The target was sporulation protein YqfC from Lactonifactor.

Target sequence: MKHKKPKKLAGDIVNTLQIPRDLAYRDVVVTIVGSSELYIENYKSILEYEDWGILVQTKKGKIRVEGRNLKIEYYTSEEMKIQGCILHVYHE

Starting minibinder: GSLLPFPVRVGGEEYPFPVPEDVDLEDVAAAVLRAIERVDDPSLERAFILFHSYLREAARRRQ

Backbone model:
């Protein structure tokens, strides 16, 4: 596979163990690293994207990230990294 | 349920974005993603990322 899109968004295999690829059914996970990096796993879609605010849809609701100079550094079908000055993160 | 059109907002008005059933939305999304790599205006890049996310959600609903 030469492109960034996974064929079905799930299909990771650990060499000694096959790990199921149904992460889309898991709860959203938000990881904050310091004051400038934030990761969201198991999101469904991006609803709003401004340099001051990012809103994502999840299985059970929405996660809002507020800050300054926010940039999505990368995103896949299931994970994204947000960089910038992170001020507030909350369920909406 | 079948895929539903996602509305497009222009000037606060919503318009249906008709997505023909025979269009491969994953291929369109991949093309938009490649276009994002060429955009150097931050506001336009954000709009394309939103559109890309919209297309991927539309593709998921078709499944």
């Amino acid at each position: 596979m030469k492109h960034k899109k996974p064929k079905k968004l799930a299909g990771d295999i650990v060499n000694t163990l096959q790990i199921p690829r149904d992460l889309a059914y898991r709860d959203v996970v938000v990881t904050i690293v310091g004051s400038s990096e934030l990761y969201i796993e198991n999101y469904k879609s991006i609803l709003e994207y401004e340099d001051w605010g990012i809103l994502v849809q999840t299985k059970k609701g929405k996660i809002r990230v507020e800050g300054r100079n926010l940039k999505i550094e990368y995103y896949t079908s299931e994970e994204m990294k947000i960089q910038g000055c992170i001020l507030h993160v909350y369920h909406e | 349920g079948s895929l539903l059109p996602f509305p497009v907002r222009v000037g606060g008005e919503e318009y249906p974005f008709p997505v023909p059933e025979d269009v491969d939305l994953e291929d369109v999304a991949a093309a938009v993603l490649r276009a994002i790599e060429r955009v150097d205006d931050p506001s336009l890049e954000r709009a394309f990322i939103l559109f890309h996310s919209y297309l991927r959600e539309a593709a998921r609903r078709r499944q």

All structures and binding effects described here were computed, and they await experimental confirmation.

## Candidate 1: positions 36 and 50

The variant with Ile36 to Met and Leu50 to Phe, set against the starting design as the first reference, was a far weaker predicted binder. Binder Leu50, on the second helix, had rested against target Ile46, Leu47, Glu48 and Tyr49, while binder Ile36 had grazed target Tyr75. No reliable complex emerged. An aromatic ring may have been too bulky at position 50, although neither mutation was tested alone.

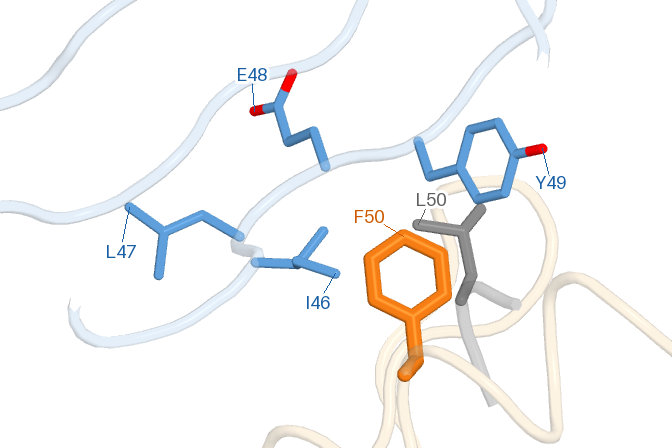
Leu50 to Phe, with the old side chain gray, the new one orange and target Ile46 through Tyr49 blue. Dashes in these pictures mark polar contacts in a single prediction; the text counts only contacts that most of the models share.

## Candidate 2: positions 26, 46 and 56

On mutating Glu26 to Trp, Arg46 to Leu and Arg56 to Ala, predicted binding went down sharply. Binder Arg46 had lain against target Tyr49 and formed a salt bridge with target Glu50, and binder Arg56 had met target Ser77. Leucine cannot pair with a carboxylate, which may partly explain why the candidate could not be placed with confidence.

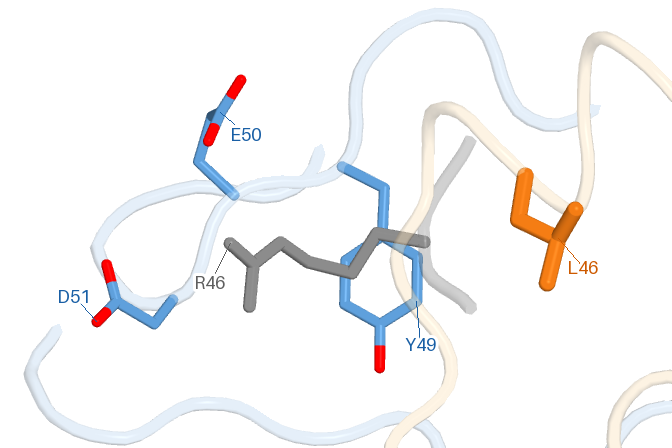
Arg46 to Leu, overlaid on the reference pose beside target Tyr49, Glu50 and Asp51.

## Candidate 3: positions 49, 53 and 57

With Ile49 to Phe, Ser53 to Asn and Glu57 to Gln, the design was expected to bind much worse. Binder Ile49 had contacted target Tyr49 and Tyr75, and binder Ser53 had hydrogen-bonded to the backbone of target Ile46. Enlarging both may have crowded the interface, but the modelled arrangement was too uncertain to show it.

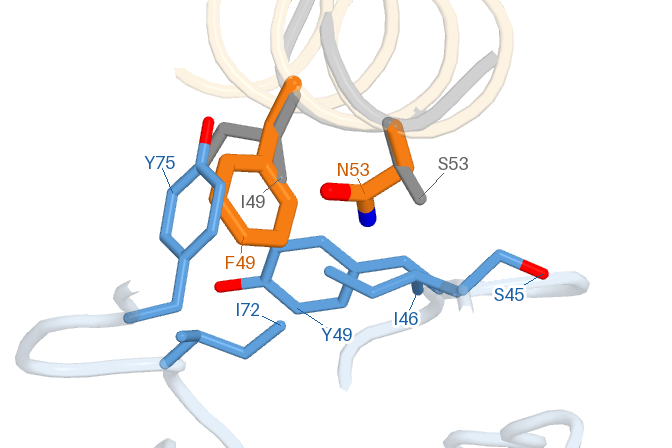
Ile49 to Phe and Ser53 to Asn, overlaid on the reference pose near target Ile46, Tyr49 and Tyr75.

## Candidate 4: positions 26, 33 and 50

The variant carrying Glu26 to Leu, Leu33 to Glu and Leu50 to Asn was predicted to be a much weaker binder than the reference. It found no dependable position on the target. Asparagine was probably a poor substitute for leucine's nonpolar surface along target Ile46 through Tyr49, and a charge near target Tyr75, which binder Leu33 had brushed, may have added to the cost.

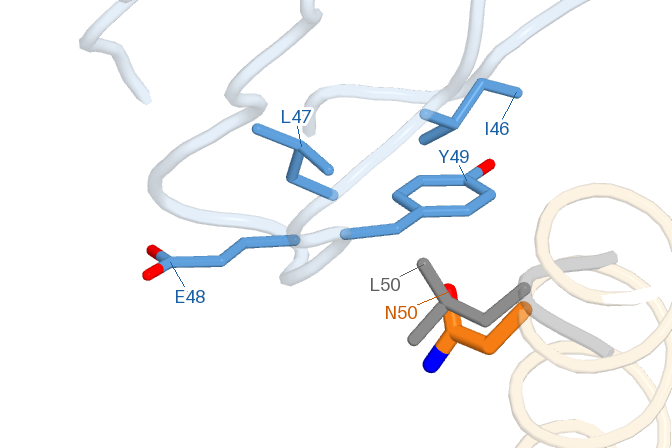
Leu50 to Asn, superimposed on the reference pose along target Ile46 through Tyr49.

## Candidate 5: positions 26, 56 and 57

After Glu26 to Ala, Arg56 to Met and Glu57 to Arg, computed binding went down, and the starting design remained the reference. Binder Arg56 had leaned on target Ser77, and binder Glu57 had lightly touched target Lys44 and Ser45. A positive charge near that lysine could have been unfavorable, though no trustworthy structure supported the inference.

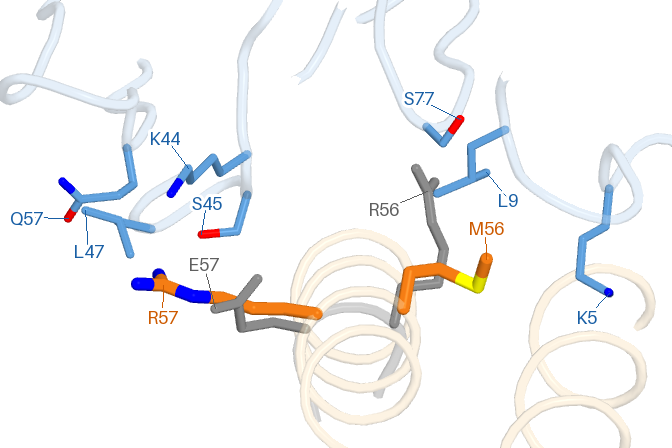
Arg56 to Met and Glu57 to Arg, overlaid on the reference pose near target Lys44, Ser45 and Ser77.

## Candidate 6: positions 56 and 60

With Arg56 to Met and Arg60 to Ala, the design was expected to bind better, and it became the reference. Binder position 56 gave up its contact with target Ser77, and position 60 its hydrogen bond to the backbone of target Lys44. The binder shifted: its Gly11 backbone gained a hydrogen bond to target Glu50 and its Glu57 gained one to target Ser45, while its Arg46 stopped packing against target Glu50. Removing the long arginines may have let the helix settle more favorably.

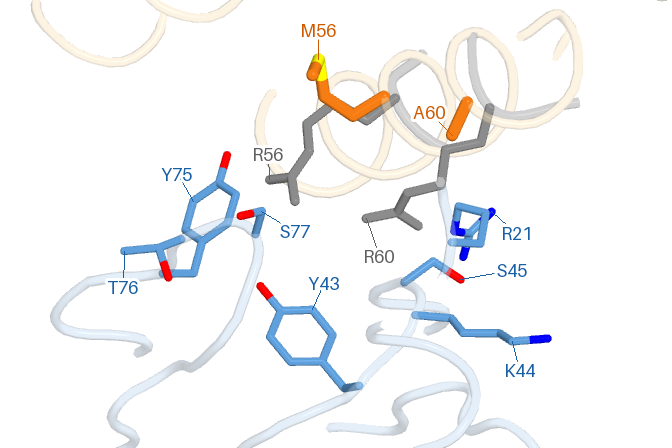
Arg56 to Met and Arg60 to Ala near target Lys44, Ser45 and Ser77.

## Candidate 7: positions 17, 36 and 45

Set against the new reference, the variant with Phe17 to Tyr, Ile36 to Val and Glu45 to Arg was a far weaker predicted binder. Faint contacts from binder Ile36 to target Tyr75 and binder Glu45 to target Lys71 disappeared. The binder also moved, losing its hydrogen bond to target Ser45. Repulsion between the new arginine and target Lys71 was one possible cause.

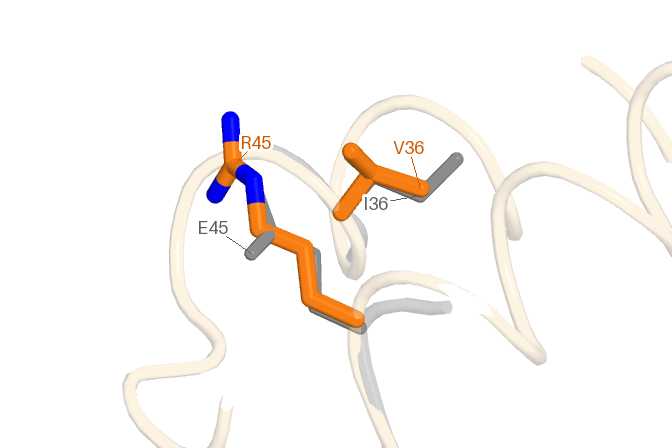
Glu45 to Arg and Ile36 to Val, with the old binder overlaid on the new pose and no target residue near enough to draw.

## Candidate 8: positions 9, 18 and 57

On mutating Arg9 to Lys, Pro18 to Ser and Glu57 to Asp, predicted binding went up, and all three were carried forward. The shorter binder Asp57 still touched target Ser45 but no longer hydrogen-bonded to it. As the binder repositioned, its Glu45 formed a salt bridge with target Lys71, and its Tyr54 hydrogen-bonded to the backbone of target Leu47, against which binder Leu50 ceased to pack. The benefit may therefore have arisen away from the mutated sites.

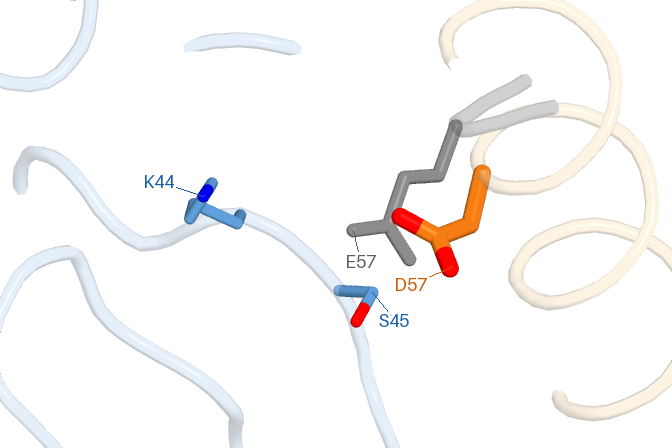
Glu57 to Asp beside target Lys44 and Ser45.

## Candidate 9: positions 5, 29 and 52

Given Pro5 to Val, Ala29 to Ile and His52 to Ala, the design was expected to bind far worse. Of these binder residues, only His52 had engaged the target steadily, both packing against and hydrogen-bonding to its Tyr75. Alanine lacks the ring and its polar atoms, a plausible reason why no convincing complex was obtained.

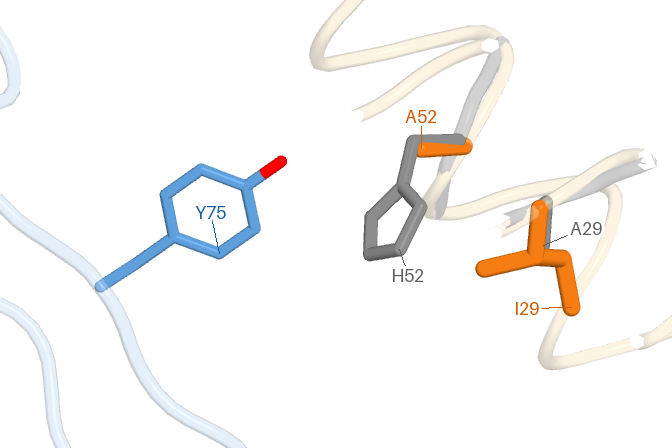
His52 to Ala and Ala29 to Ile, overlaid on the reference pose with target Tyr75.

## Candidate 10: positions 45, 54 and 60

The variant with Glu45 to Ile, Tyr54 to Phe and Ala60 to Arg was predicted to be a roughly equivalent binder, and the reference was kept. The salt bridge to target Lys71 was lost, as was the hydrogen bond to the backbone of target Leu47, since phenylalanine has no hydroxyl. Binder Arg60 regained its bond to the backbone of target Lys44, perhaps offsetting those losses.

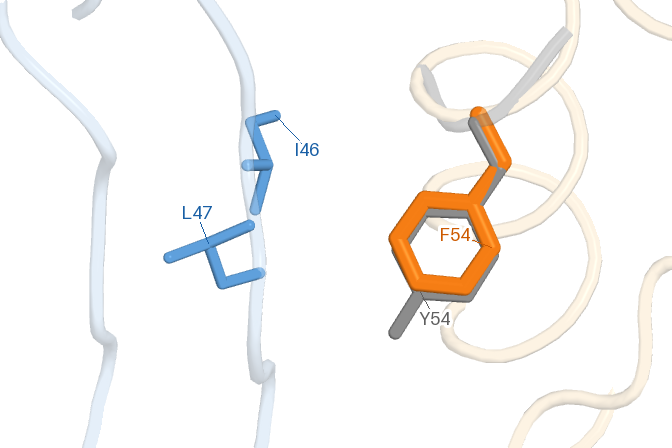
Tyr54 to Phe beside target Ile46 and Leu47.

## Candidate 11: positions 10, 46 and 50

After Val10 to Ala, Arg46 to Asn and Leu50 to Arg, modelled binding fell steeply. Binder Arg46 and Leu50 had both rested on target Tyr49, with the leucine also covering target Ile46 and Glu48. The new complex was poorly defined. Placing a charge in the leucine's site was probably costly, even with a target glutamate nearby.

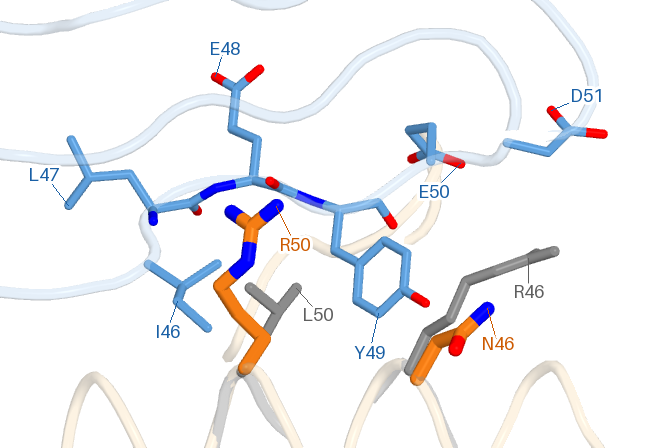
Leu50 to Arg and Arg46 to Asn, superimposed on the reference pose along target Ile46 through Asp51.

## Candidate 12: positions 11 and 49

With Gly11 to Ala and Ile49 to Leu, the design was expected to bind much worse. Binder Ala11 kept the backbone hydrogen bond to target Glu50, and binder Leu49 reached target Ile46 and Ile72 as well as Tyr49 and Tyr75. These contacts did not explain the decline.

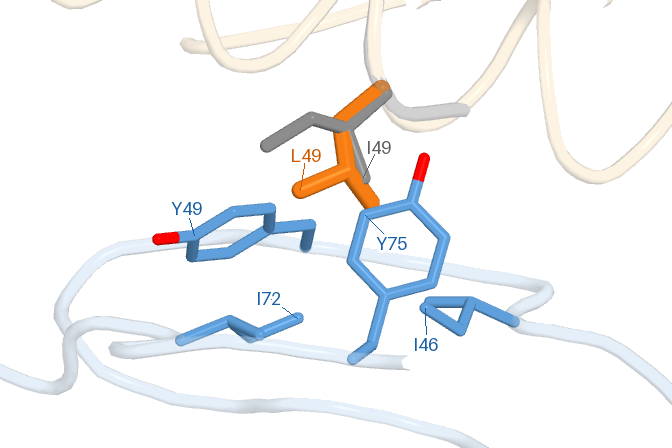
Ile49 to Leu among target Ile46, Tyr49, Ile72 and Tyr75.

## Candidate 13: positions 33, 49 and 63

The variant with Leu33 to Phe, Ile49 to Val and Gln63 to Val was a stronger predicted binder than the reference and replaced it. On the first helix, binder Phe33 packed against target Tyr75, which leucine had only grazed, and binder Ile36 joined it. The smaller binder Val49 still met target Tyr49 and Tyr75, binder Arg46 again lay against target Glu50, and the terminal valine made no lasting contact. A larger ring and a trimmed neighbor may together have cradled target Tyr75 better.

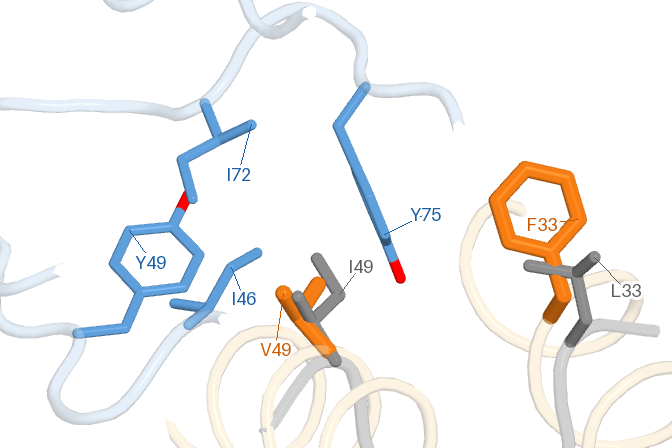
Ile49 to Val and Leu33 to Phe near target Ile46, Tyr49, Ile72 and Tyr75.

## Candidate 14: positions 26, 33 and 49

On mutating Glu26 to Ser, Phe33 to Asn and Val49 to Ile, predicted binding dropped sharply. Binder Asn33 scarcely reached target Tyr75, binder Ile36 no longer packed there, and the salt bridge to target Lys71 broke. Binder Ile49 kept both target tyrosines. New packing against target Leu47 and Ser45 apparently could not make up for the losses.

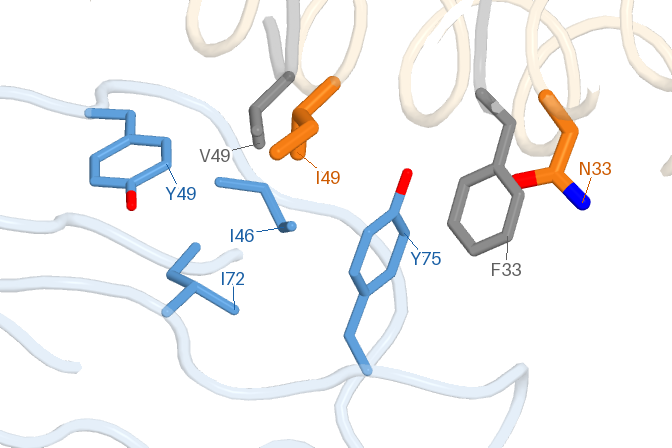
Val49 to Ile and Phe33 to Asn near target Tyr49 and Tyr75.

## Candidate 15: positions 10, 46 and 53

Given Val10 to Asn, Arg46 to Lys and Ser53 to Asp, the design was expected to bind far worse. No reliable placement was found. Lysine preserved the charge facing target Glu50, but aspartate put a carboxylate where a small hydroxyl had met the backbone of target Ile46. Stripping water from that charge may have been unfavorable.

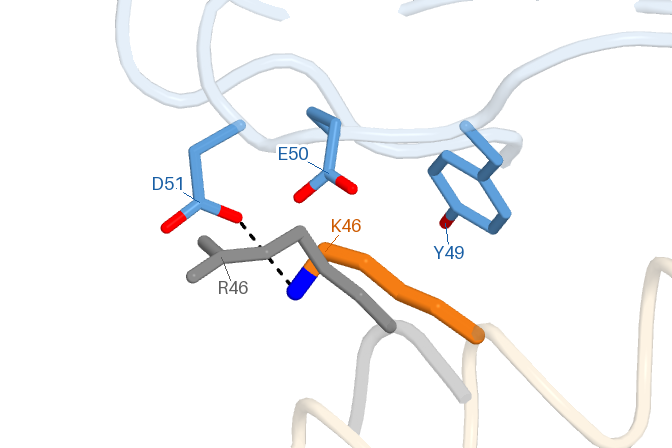
Arg46 to Lys beside target Tyr49, Glu50 and Asp51.

## Candidate 16: positions 9, 10 and 53

Set against the reference, the variant with Lys9 to Gln, Val10 to Gln and Ser53 to Ile was a much weaker predicted binder. Binder Ile53 pressed against target Ser45, Ile46 and Tyr75 but lacked serine's hydrogen bond. The binder shifted, losing the bonds from its Gly11 and Tyr54 and the packing of its Ile36. The added bulk may have pushed it out of register.

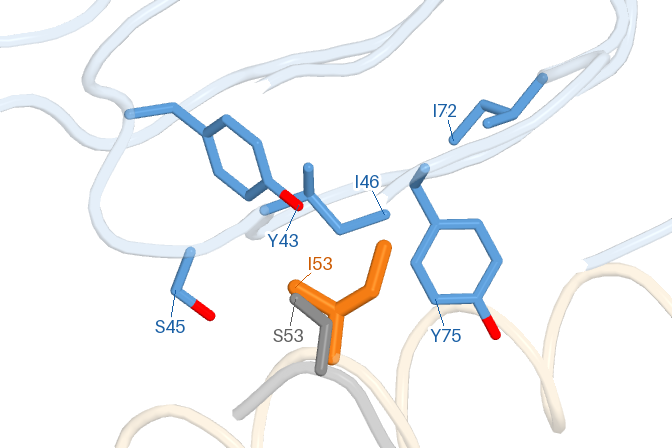
Ser53 to Ile near target Ser45, Ile46 and Tyr75, with the old binder overlaid on the new pose.

## Candidate 17: positions 46, 52 and 53

After Arg46 to Lys, His52 to Arg and Ser53 to Asn, computed binding went far down. The original binder residues had engaged target Tyr49 and Glu50, Tyr75, and Ile46, respectively. All the replacements could form hydrogen bonds, yet the complex became uncertain, suggesting that length and shape mattered as well as polarity.

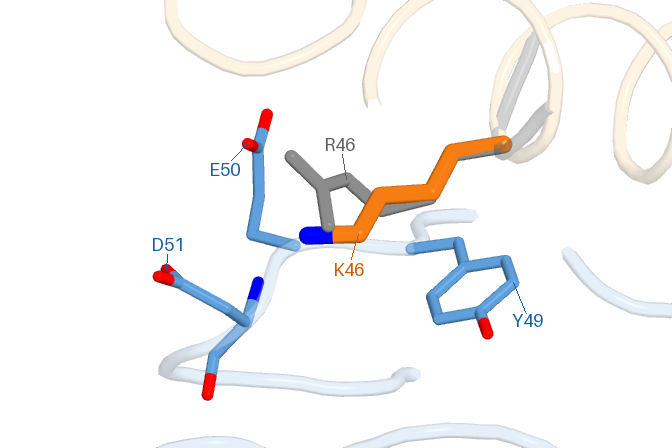
Arg46 to Lys, overlaid on the reference pose near target Tyr49, Glu50 and Asp51.

## Candidate 18: positions 45, 49 and 50

With Glu45 to Asp, Val49 to Ile and Leu50 to Glu, the design was expected to bind much worse. No credible arrangement emerged. Binder Glu50 brought a negative charge to a site touching target Glu48, inviting repulsion, and the shorter binder Asp45 may have reached target Lys71 less easily.

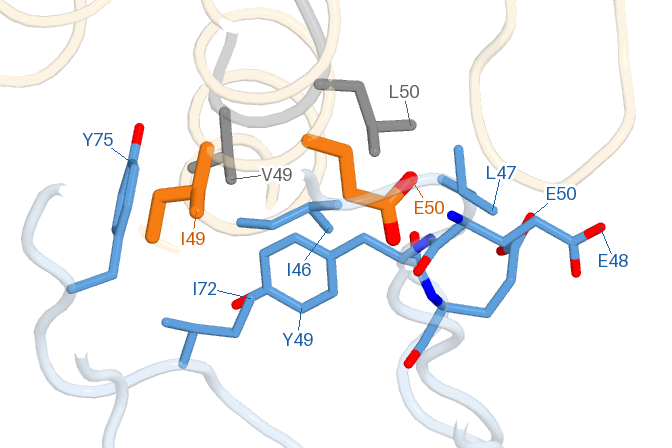
Leu50 to Glu and Val49 to Ile, superimposed on the reference pose near target Ile46, Glu48, Tyr49 and Tyr75.

## Candidate 19: positions 7 and 52

The variant with Pro7 to Leu and His52 to Ala was a far weaker predicted binder than the reference. Binder Pro7 had made no persistent target contact, whereas binder His52 had held target Tyr75. As in candidate 9, the complex became ill defined. This pointed to the histidine, although both candidates also lost a proline.

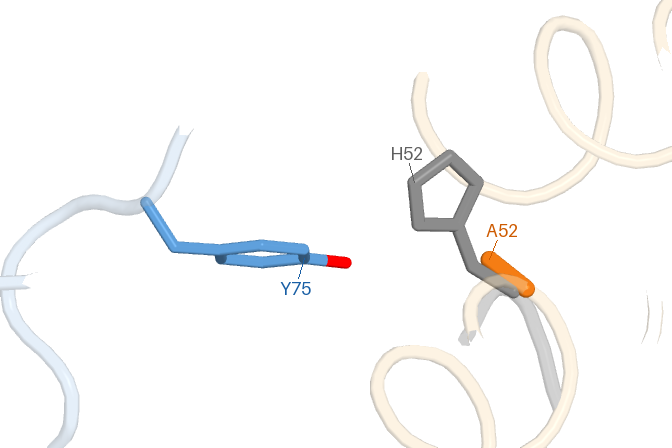
His52 to Ala, overlaid on the reference pose beside target Tyr75.

## The resulting design

Candidate 13 was the best overall, with a confidently modelled interface and far better predicted binding than the start. It carried Arg9 to Lys, Pro18 to Ser, Leu33 to Phe, Ile49 to Val, Arg56 to Met, Glu57 to Asp, Arg60 to Ala and Gln63 to Val.

Final sequence: GSLLPFPVKVGGEEYPFSVPEDVDLEDVAAAVFRAIERVDDPSLERAFVLFHSYLMDAAARRV

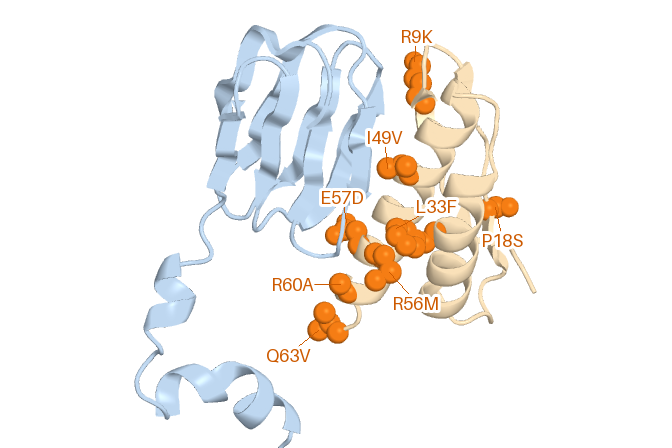
The final complex, with the target pale blue, the binder pale orange and side chains that differ from the start as orange spheres.

Because mutations always came in groups, the preferences of single positions remained inferences. The predictions favored a binder that surrounded target Tyr75 with an aromatic ring at position 33, isoleucine at 36, a compact branched side chain at 49 and a hydrogen-bonding histidine at 52. Along target Ile46 through Glu50, they favored arginine at binder position 46, leucine at 50 and a small hydroxyl at 53. Binder Gly11, Glu45 and Tyr54 added polar contacts, though the latter two could be replaced at little predicted cost when Arg60 was restored alongside.

The changes to avoid, on these predictions, were polar residues at binder position 33, aromatic, polar or charged ones at 50, anything larger than serine at 53, and replacement of binder Arg46 or His52.